Interviewer: Which surface of the target does this minibinder cover?

Designer: A patch of serine acetyltransferase from Flavobacteriaceae, where an arginine-rich helix adjoins loops bearing valines, isoleucines and lysines. The structures are computed, and every outcome is inferred from them rather than measured.

Interviewer: The target sequence is MLISQIIKAAKQNSNFKGKIVVCNYVFMRYFRIRMNNIFTKILFSPVIILYKFITDFLLKCEIPASTVIGEGLVIHHATGLVLNNKVVVGKNVTLKHNTTIGNKESLEGEDLGSPVIGNNVLIGPHSIIIGPIIIGDNAIIGAGSVVVKDVLPYTVVAGNPAKVIHILNKK

The starting binder is MSKIERILEFFKKGDPEDGEFFQSFLDDGVEISDELQELIDKADNEEDIADNYYEMMFYIRIELLFKKQ

Predicted structure:
Amino acid sequence: MLISQIIKAAKQNSNFKGKIVVCNYVFMRYFRIRMNNIFTKILFSPVIILYKFITDFLLKCEIPASTVIGEGLVIHHATGLVLNNKVVVGKNVTLKHNTTIGNKESLEGEDLGSPVIGNNVLIGPHSIIIGPIIIGDNAIIGAGSVVVKDVLPYTVVAGNPAKVIHILNKK
Amino acid sequence: MSKIERILEFFKKGDPEDGEFFQSFLDDGVEISDELQELIDKADNEEDIADNYYEMMFYIRIELLFKKQ
């Protein structure tokens, strides 16, 4: 089960850095969700530390161990990816380099929330997606976009601030 | 304990922040979707909860966000 999930993640990611990040995420989370008592927390902590060392320190790809990410994640180039730990990512999402998906804070420093990325979303490189917004299923975020409002399903947005540029046909 | 209470306790032991999301979901009276209910129904033991952890958390987080909008 775990090994087959890692093999699947490796096959889905043609980019070498993407293979490393996604495979290490899958391996790490198997142990992370089983850290439910003092003994397992001590025993499995090295797995979490290794994950952070490989992804954050070596690859400059910040995807926190606690970030909820569905199956089928594809990462291209990886470098400069920064996700907040409260971001939720659906199934079969593609992430490209130099992209930030993060929380919004009030002027008083209150965490206003983080994005939820739906299923089958493609997020182009150099994108910024901020705040308690929903990126609908099958949406496409164009390269270099700044997204601060919800994106409807089957919708292509681009620009700063991002605007709808195309509506996709449902299949 | 109920199945929902066991799942909540599992989240709390693993990551208190994940437990807080599910606690807020329950406290706010968010209606459990068919998708989330199916995942809850499958969770007969801790390994089942672990195997479905991230998918359950996905639905909890998105449905809580819809409620607050």
């Amino acid at each position: 089960m775990l090994i087959s999930q890692i093999i699947k993640a490796a096959k889905q990611n043609s980019n070498f850095k993407g293979k490393i990040v996604v495979c290490n995420y899958v391996f790490m989370r198997y142990f992370r969700i089983r850290m439910n008592n003092i003994f397992t927390k001590i025993l499995f902590s090295p797995v979490i530390i290794l994950y952070k060392f490989i992804t954050d320190f070596l690859l400059k790809c910040e995807i926190p161990a606690s970030t909820v990410i569905g199956e089928g994640l594809v990462i291209h180039h990886a470098t400069g990816l920064v996700l907040n730990n409260k971001v939720v990512v659906g199934k079969n999402v593609t992430l490209k380099h130099n992209t930030t998906i993060g929380n919004k804070e009030s002027l008083e420093g209150e965490d206003l929330g983080s994005p939820v990325i739906g299923n089958n979303v493609l997020i182009g490189p150099h994108s910024i997606i901020i705040g308690p917004i929903i990126i609908g299923d099958n949406a496409i975020i164009g390269a270099g976009s700044v997204v601060v409002k919800d994106v409807l399903p089957y919708t292509v947005v681009a620009g700063n601030p991002a605007k709808v540029i195309h509506i996709l046909n449902k299949k | 304990m109920s199945k929902i209470e066991r799942i909540l306790e599992f989240f709390k032991k693993g990551d208190p922040e994940d437990g807080e999301f599910f606690q807020s979901f329950l406290d706010d009276g968010v209606e459990i979707s068919d998708e989330l209910q199916e995942l809850i129904d499958k969770a007969d033991n801790e390994e089942d909860i672990a195997d479905n952890y991230y998918e359950m958390m996905f639905y909890i987080r998105i449905e809580l966000l819809f409620k607050k909008q």

What does p.Asp51Trp do in binder helix 4?

Designer: It is predicted to be damaging. Asp51 forms a salt bridge with target Arg34, whereas the mutant cannot be placed with confidence. The bulky ring may fit poorly here.

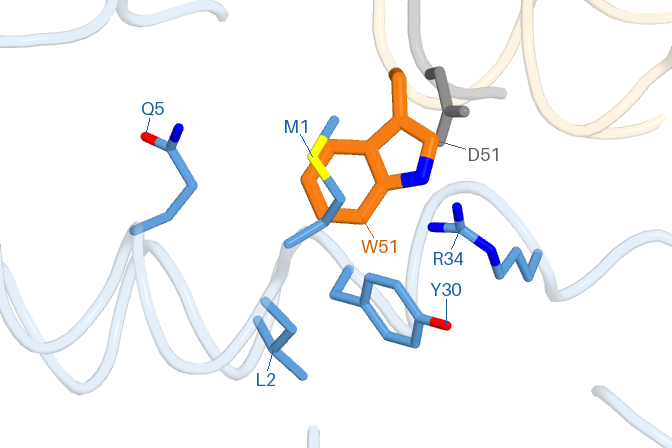
Binder p.Asp51Trp near target Tyr30 and Arg34, with the old side chain gray, the new one orange and target residues blue. The close-ups each come from a single predicted structure, whose polar contacts are dashed; the text counts only contacts that most of the models share.

Interviewer: And p.Gly14Val, in helix 1?

Designer: This is a far better predicted binder and becomes the baseline. Glycine only grazes target Met35, while valine rests against target Ile33 and Asn36 and makes a backbone hydrogen bond to Lys41. A small branched side chain probably fills vacant space.

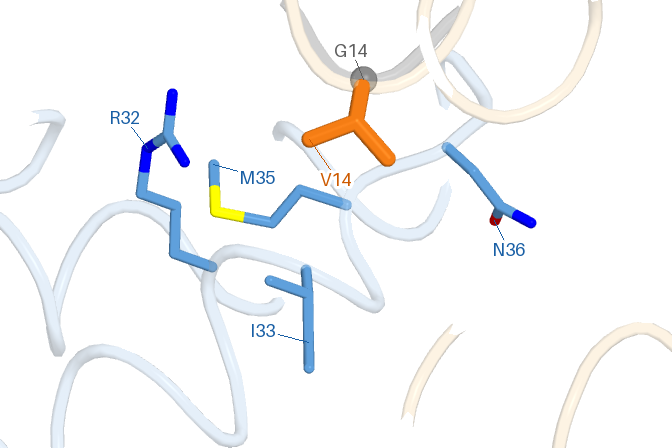
Binder p.Gly14Val near target Ile33, Met35 and Asn36.

Interviewer: What about p.Phe58Asp, in helix 4?

Designer: It is predicted to be severely damaging. Phe58 covers target Val88, Val89 and Gly90, and with aspartate no reliable binding arrangement emerges. A charge is probably costly on that nonpolar patch.

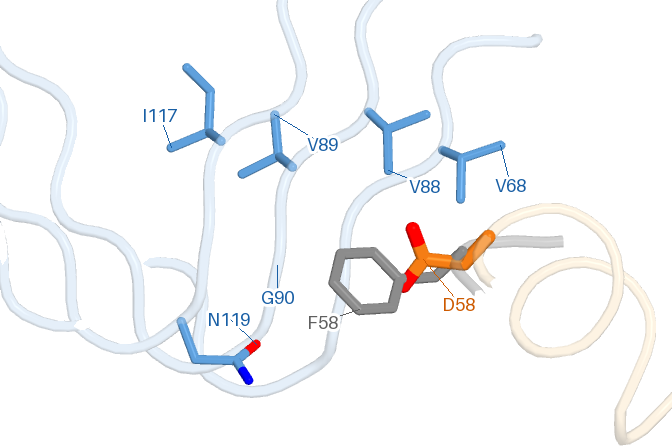
Binder p.Phe58Asp near target Val88, Val89 and Gly90.

Interviewer: How does p.Asp51Glu fare?

Designer: It is predicted to be tolerated, and the baseline stays. The salt bridge to target Arg34 fades to a glancing contact, while binder Glu46 gains a hydrogen bond to target Asn36. That bridge appears dispensable.

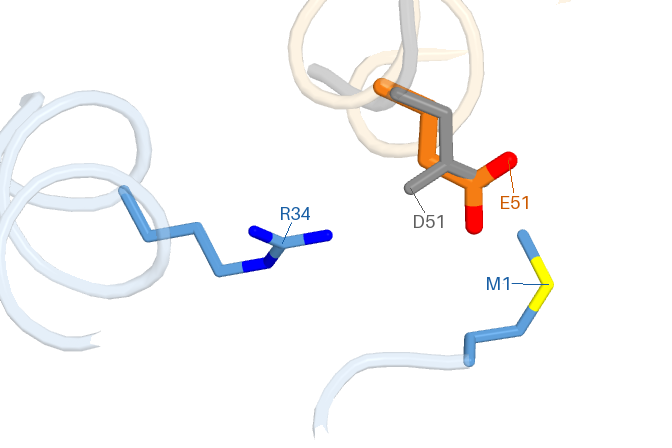
Binder p.Asp51Glu near target Met1 and Arg34.

Interviewer: And p.Tyr53Phe, also in helix 4?

Designer: The mutant is a poorer predicted binder. Both rings lie against target Ile33, so the contacts do not explain the cost of removing the hydroxyl.

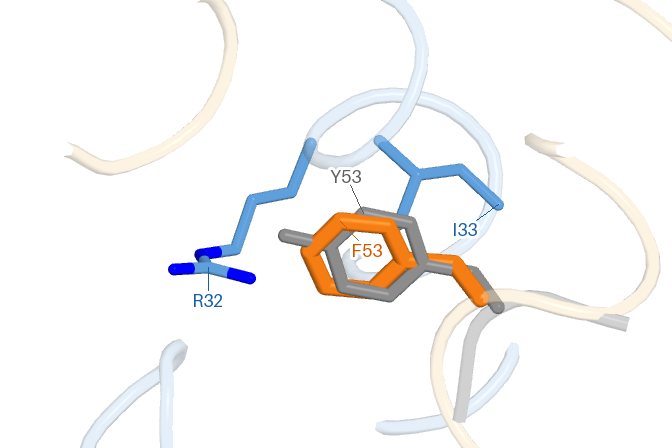
Binder p.Tyr53Phe near target Arg32 and Ile33.

Interviewer: What happens with p.Phe21Gln, in helix 2?

Designer: It is predicted to be tolerated, but is not kept. Glutamine leans on target Lys86 as phenylalanine does, suggesting that this contact needs no ring.

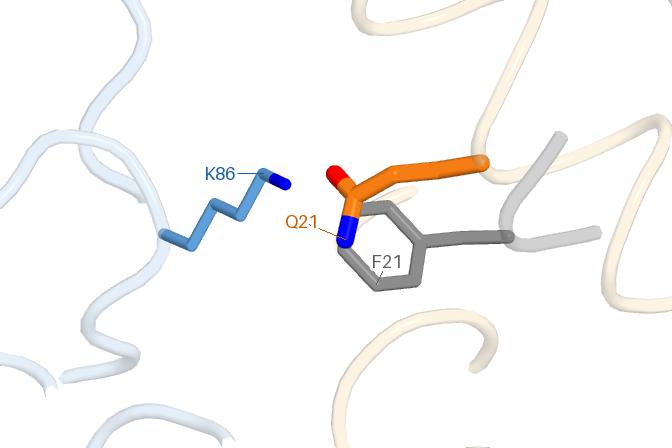
Binder p.Phe21Gln near target Lys86.

Interviewer: Suppose p.Phe21Gln comes with p.Leu65Trp, in helix 4?

Designer: Predicted binding is about the same, so neither is retained. Tryptophan keeps leucine's contacts with target Val116, Pro132 and Ile134, adding Ile133 and a hydrogen bond to the Ser114 backbone. However, binder Gln21 hardly reaches target Lys86, and binder Glu55 loses its salt bridge to target Lys91. Gains and losses may cancel.

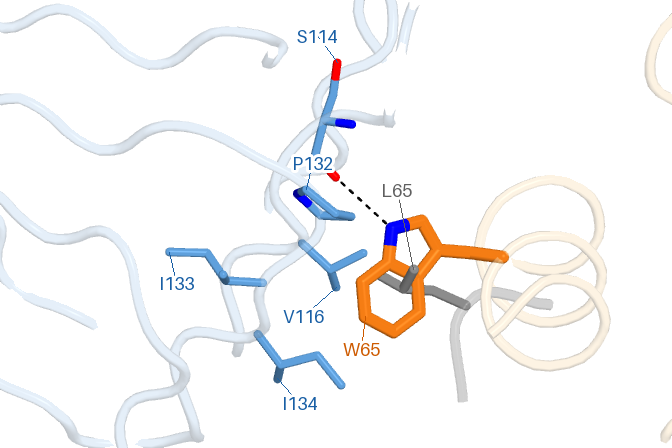
Binder p.Leu65Trp near target Ser114, Val116, Pro132, Ile133 and Ile134.

Interviewer: What about p.Tyr53Asn?

Designer: That gives a far poorer predicted binder. Asparagine still touches target Ile33 and adds a hydrogen bond to Arg29, but binder Glu17 and Asp18 lose their salt bridges to target Lys86 and Arg32, respectively. Tyrosine may help seat the wider interface.

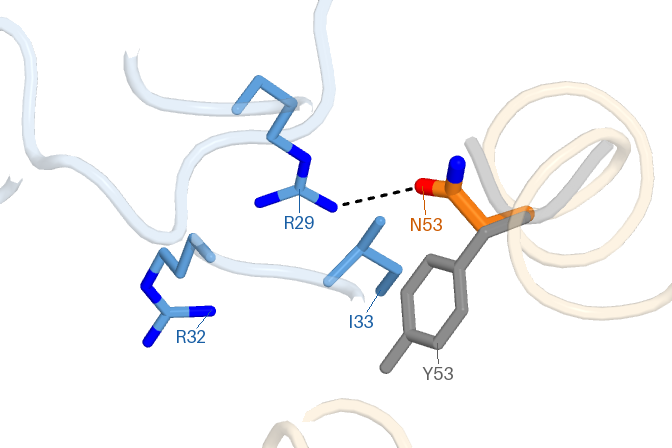
Binder p.Tyr53Asn near target Arg29, Arg32 and Ile33.

Interviewer: And p.Phe66Lys, toward the end of helix 4?

Designer: It is predicted to be advantageous and joins Val14 in the baseline. Either side chain touches target Ile134, so the contacts leave the gain unexplained. Lysine might supply packing through its carbon chain while its charge faces water.

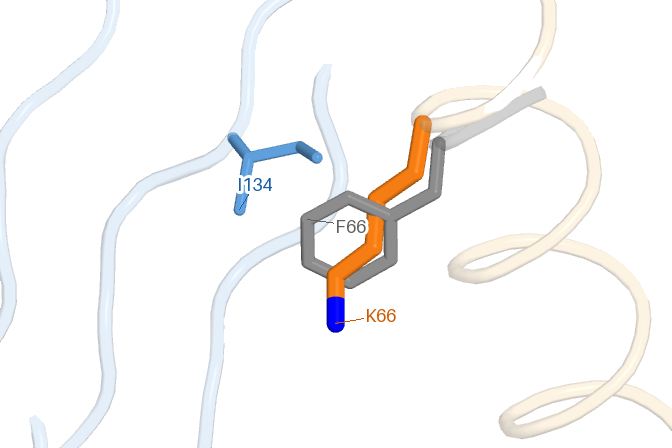
Binder p.Phe66Lys near target Ile134.

Interviewer: How does p.Val14Phe compare?

Designer: It is a poorer predicted binder. The ring keeps target Ile33 but trades Asn36 for Arg32, and binder Lys13 loses its contacts with target Asn36 and Lys41. The extra bulk probably displaces this stretch of helix.

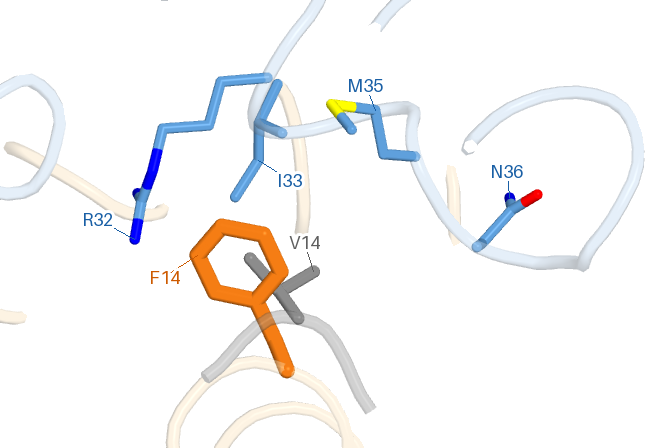
Binder p.Val14Phe near target Arg32, Ile33 and Asn36.

Interviewer: What does p.Asp51Glu do on this baseline?

Designer: Again it is predicted to be tolerated, and Asp51 stays. This time glutamate preserves the salt bridge to target Arg34, so either acid seems to serve.

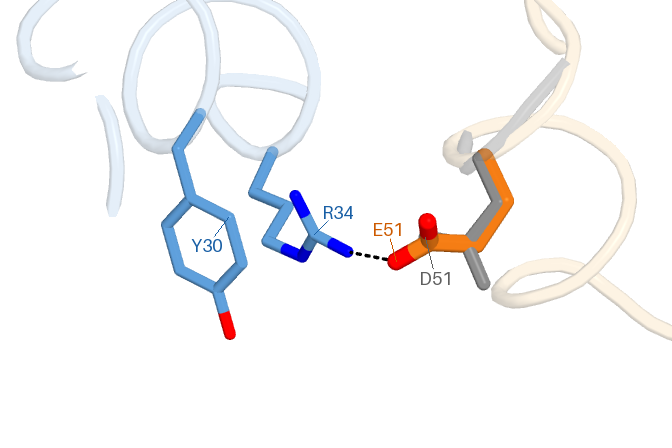
Binder p.Asp51Glu near target Tyr30 and Arg34.

Interviewer: And p.Tyr53Trp?

Designer: The substitution is predicted to be damaging. Contact with target Ile33 persists, but binder Lys13 parts from target Asn36, binder Asp18 from target Arg32, and binder Tyr54 from the backbone of target Ala65. The larger ring may disturb the surrounding fit.

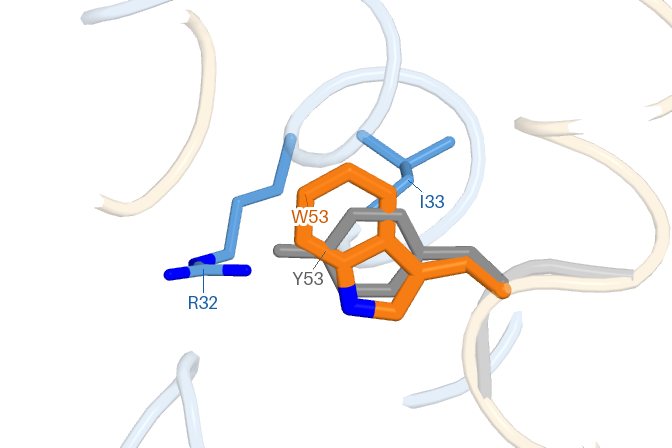
Binder p.Tyr53Trp near target Arg32 and Ile33.

Interviewer: What about p.Tyr54Asn with p.Ile62Leu, both in helix 4?

Designer: Together they are predicted to be advantageous, and both enter the baseline. Tyr54 lies against target Tyr25, Arg29, Ile33 and Val68, with hydrogen bonds to Arg32 and the Ala65 backbone. Asparagine stays against target Arg29 and Val68, and instead bonds to Tyr25, Arg29 and the Ile69 backbone. Its amide, both donor and acceptor, plausibly suits these polar partners. Binder Leu62 keeps isoleucine's contact with target Val116 and also reaches Ile134. Neither substitution can be credited alone.

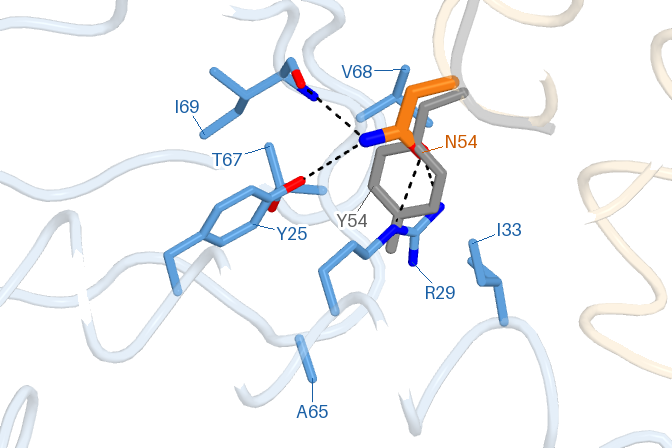
Binder p.Tyr54Asn near target Tyr25, Arg29, Val68 and Ile69.

Interviewer: And p.Phe11Met, in helix 1, with p.Asn54Asp?

Designer: The pair is predicted to be tolerated, leaving the baseline unchanged. Neither residue at binder position 11 makes lasting contact with the target. Asp54 replaces asparagine's hydrogen bonds with a salt bridge to target Arg29 and still touches Val68, possibly an even exchange.

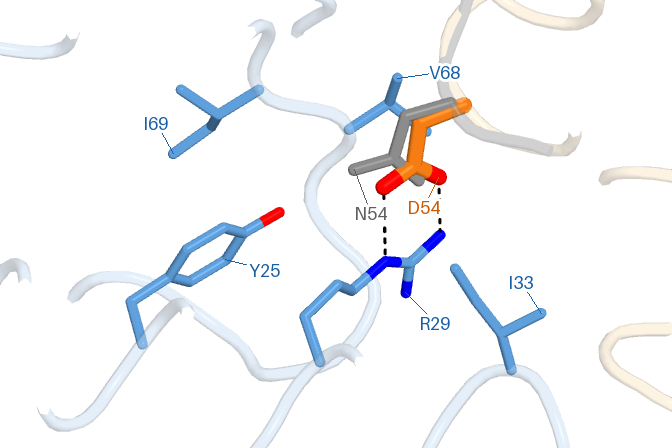
Binder p.Asn54Asp near target Tyr25, Arg29, Val68 and Ile69.

Interviewer: How about p.Glu46Ile, in helix 4, with p.Tyr53Phe?

Designer: Predicted binding hardly changes, and neither is kept. Isoleucine gives up glutamate's hydrogen bond to target Asn36, which binder Phe10 now touches, while the ring at binder position 53 stays on target Ile33. These contacts do not settle why p.Tyr53Phe is tolerated here but damaging alone on an earlier baseline.

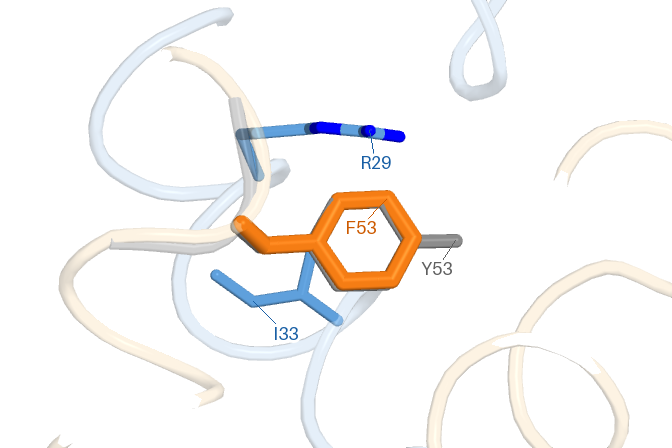
Binder p.Tyr53Phe near target Arg29 and Ile33.

Interviewer: What does p.Val14Gln do?

Designer: It is predicted to be tolerated, though valine remains. Glutamine keeps the contacts with target Arg32 and Ile33, and forms hydrogen bonds to Asn36 and the Met35 backbone. Perhaps offsetting this, binder Asp15 loses its salt bridge to target Arg32, and binder Glu46 its hydrogen bond to target Asn36.

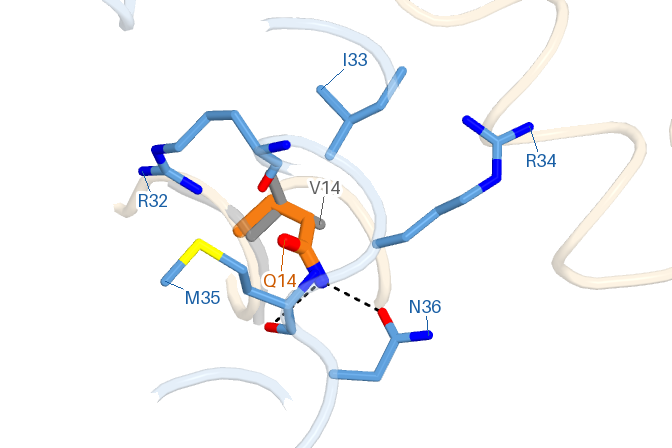
Binder p.Val14Gln near target Arg32, Ile33, Met35 and Asn36.

Interviewer: And p.Glu17Asp, in helix 2?

Designer: It is a comparable predicted binder and is not carried forward. Both acids rest against target Lys86, and aspartate adds a salt bridge to it. That may add little because binder Asp15 and Asp18 already pair with this lysine.

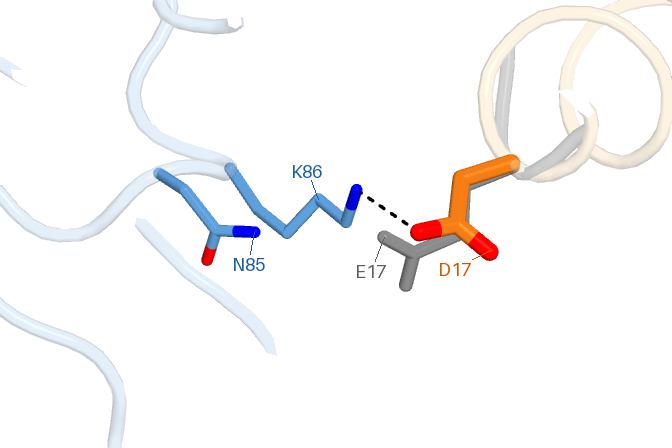
Binder p.Glu17Asp near target Asn85 and Lys86.

Interviewer: Which design ranks highest overall?

Designer: The one carrying p.Gly14Val, p.Tyr54Asn, p.Ile62Leu and p.Phe66Lys. It is a far better predicted binder than the start, with a confidently modelled interface.

Its sequence is MSKIERILEFFKKVDPEDGEFFQSFLDDGVEISDELQELIDKADNEEDIADNYNEMMFYIRLELLKKKQ

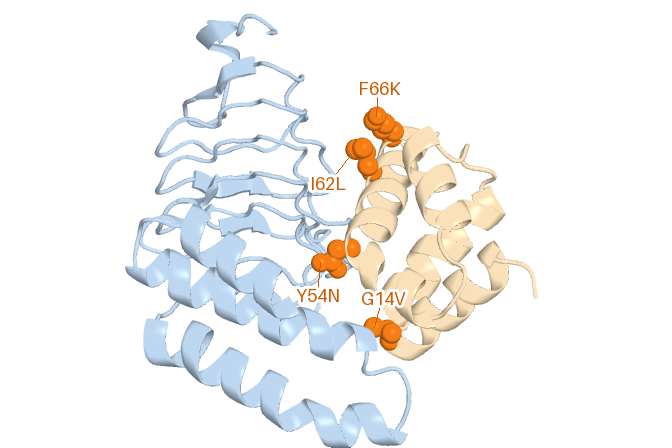
The whole final complex, with the target pale blue, the binder pale orange and side chains that differ from the start as orange spheres.

Interviewer: So what does this target want from a binder?

Designer: The predictions favor nonpolar packing along helix 4, with binder Phe58 over target Val88 to Gly90, and binder Leu62 and Leu65 over target Val116 and Ile134. Nearby, lysine outranks phenylalanine at binder position 66. Around target Ile33, they favor binder Tyr53, along with valine or flexible glutamine at position 14. A short polar side chain at binder position 54 appears to suit target Arg29, at least alongside binder Leu62. Binder acids face target Arg32, Arg34, Lys86 and Lys91, although an extra salt bridge need not help.

On the binder, the predictions argue against aspartate at 58, tryptophan at 51, glycine or phenylalanine at 14, and replacing Tyr53 on its own, especially with asparagine.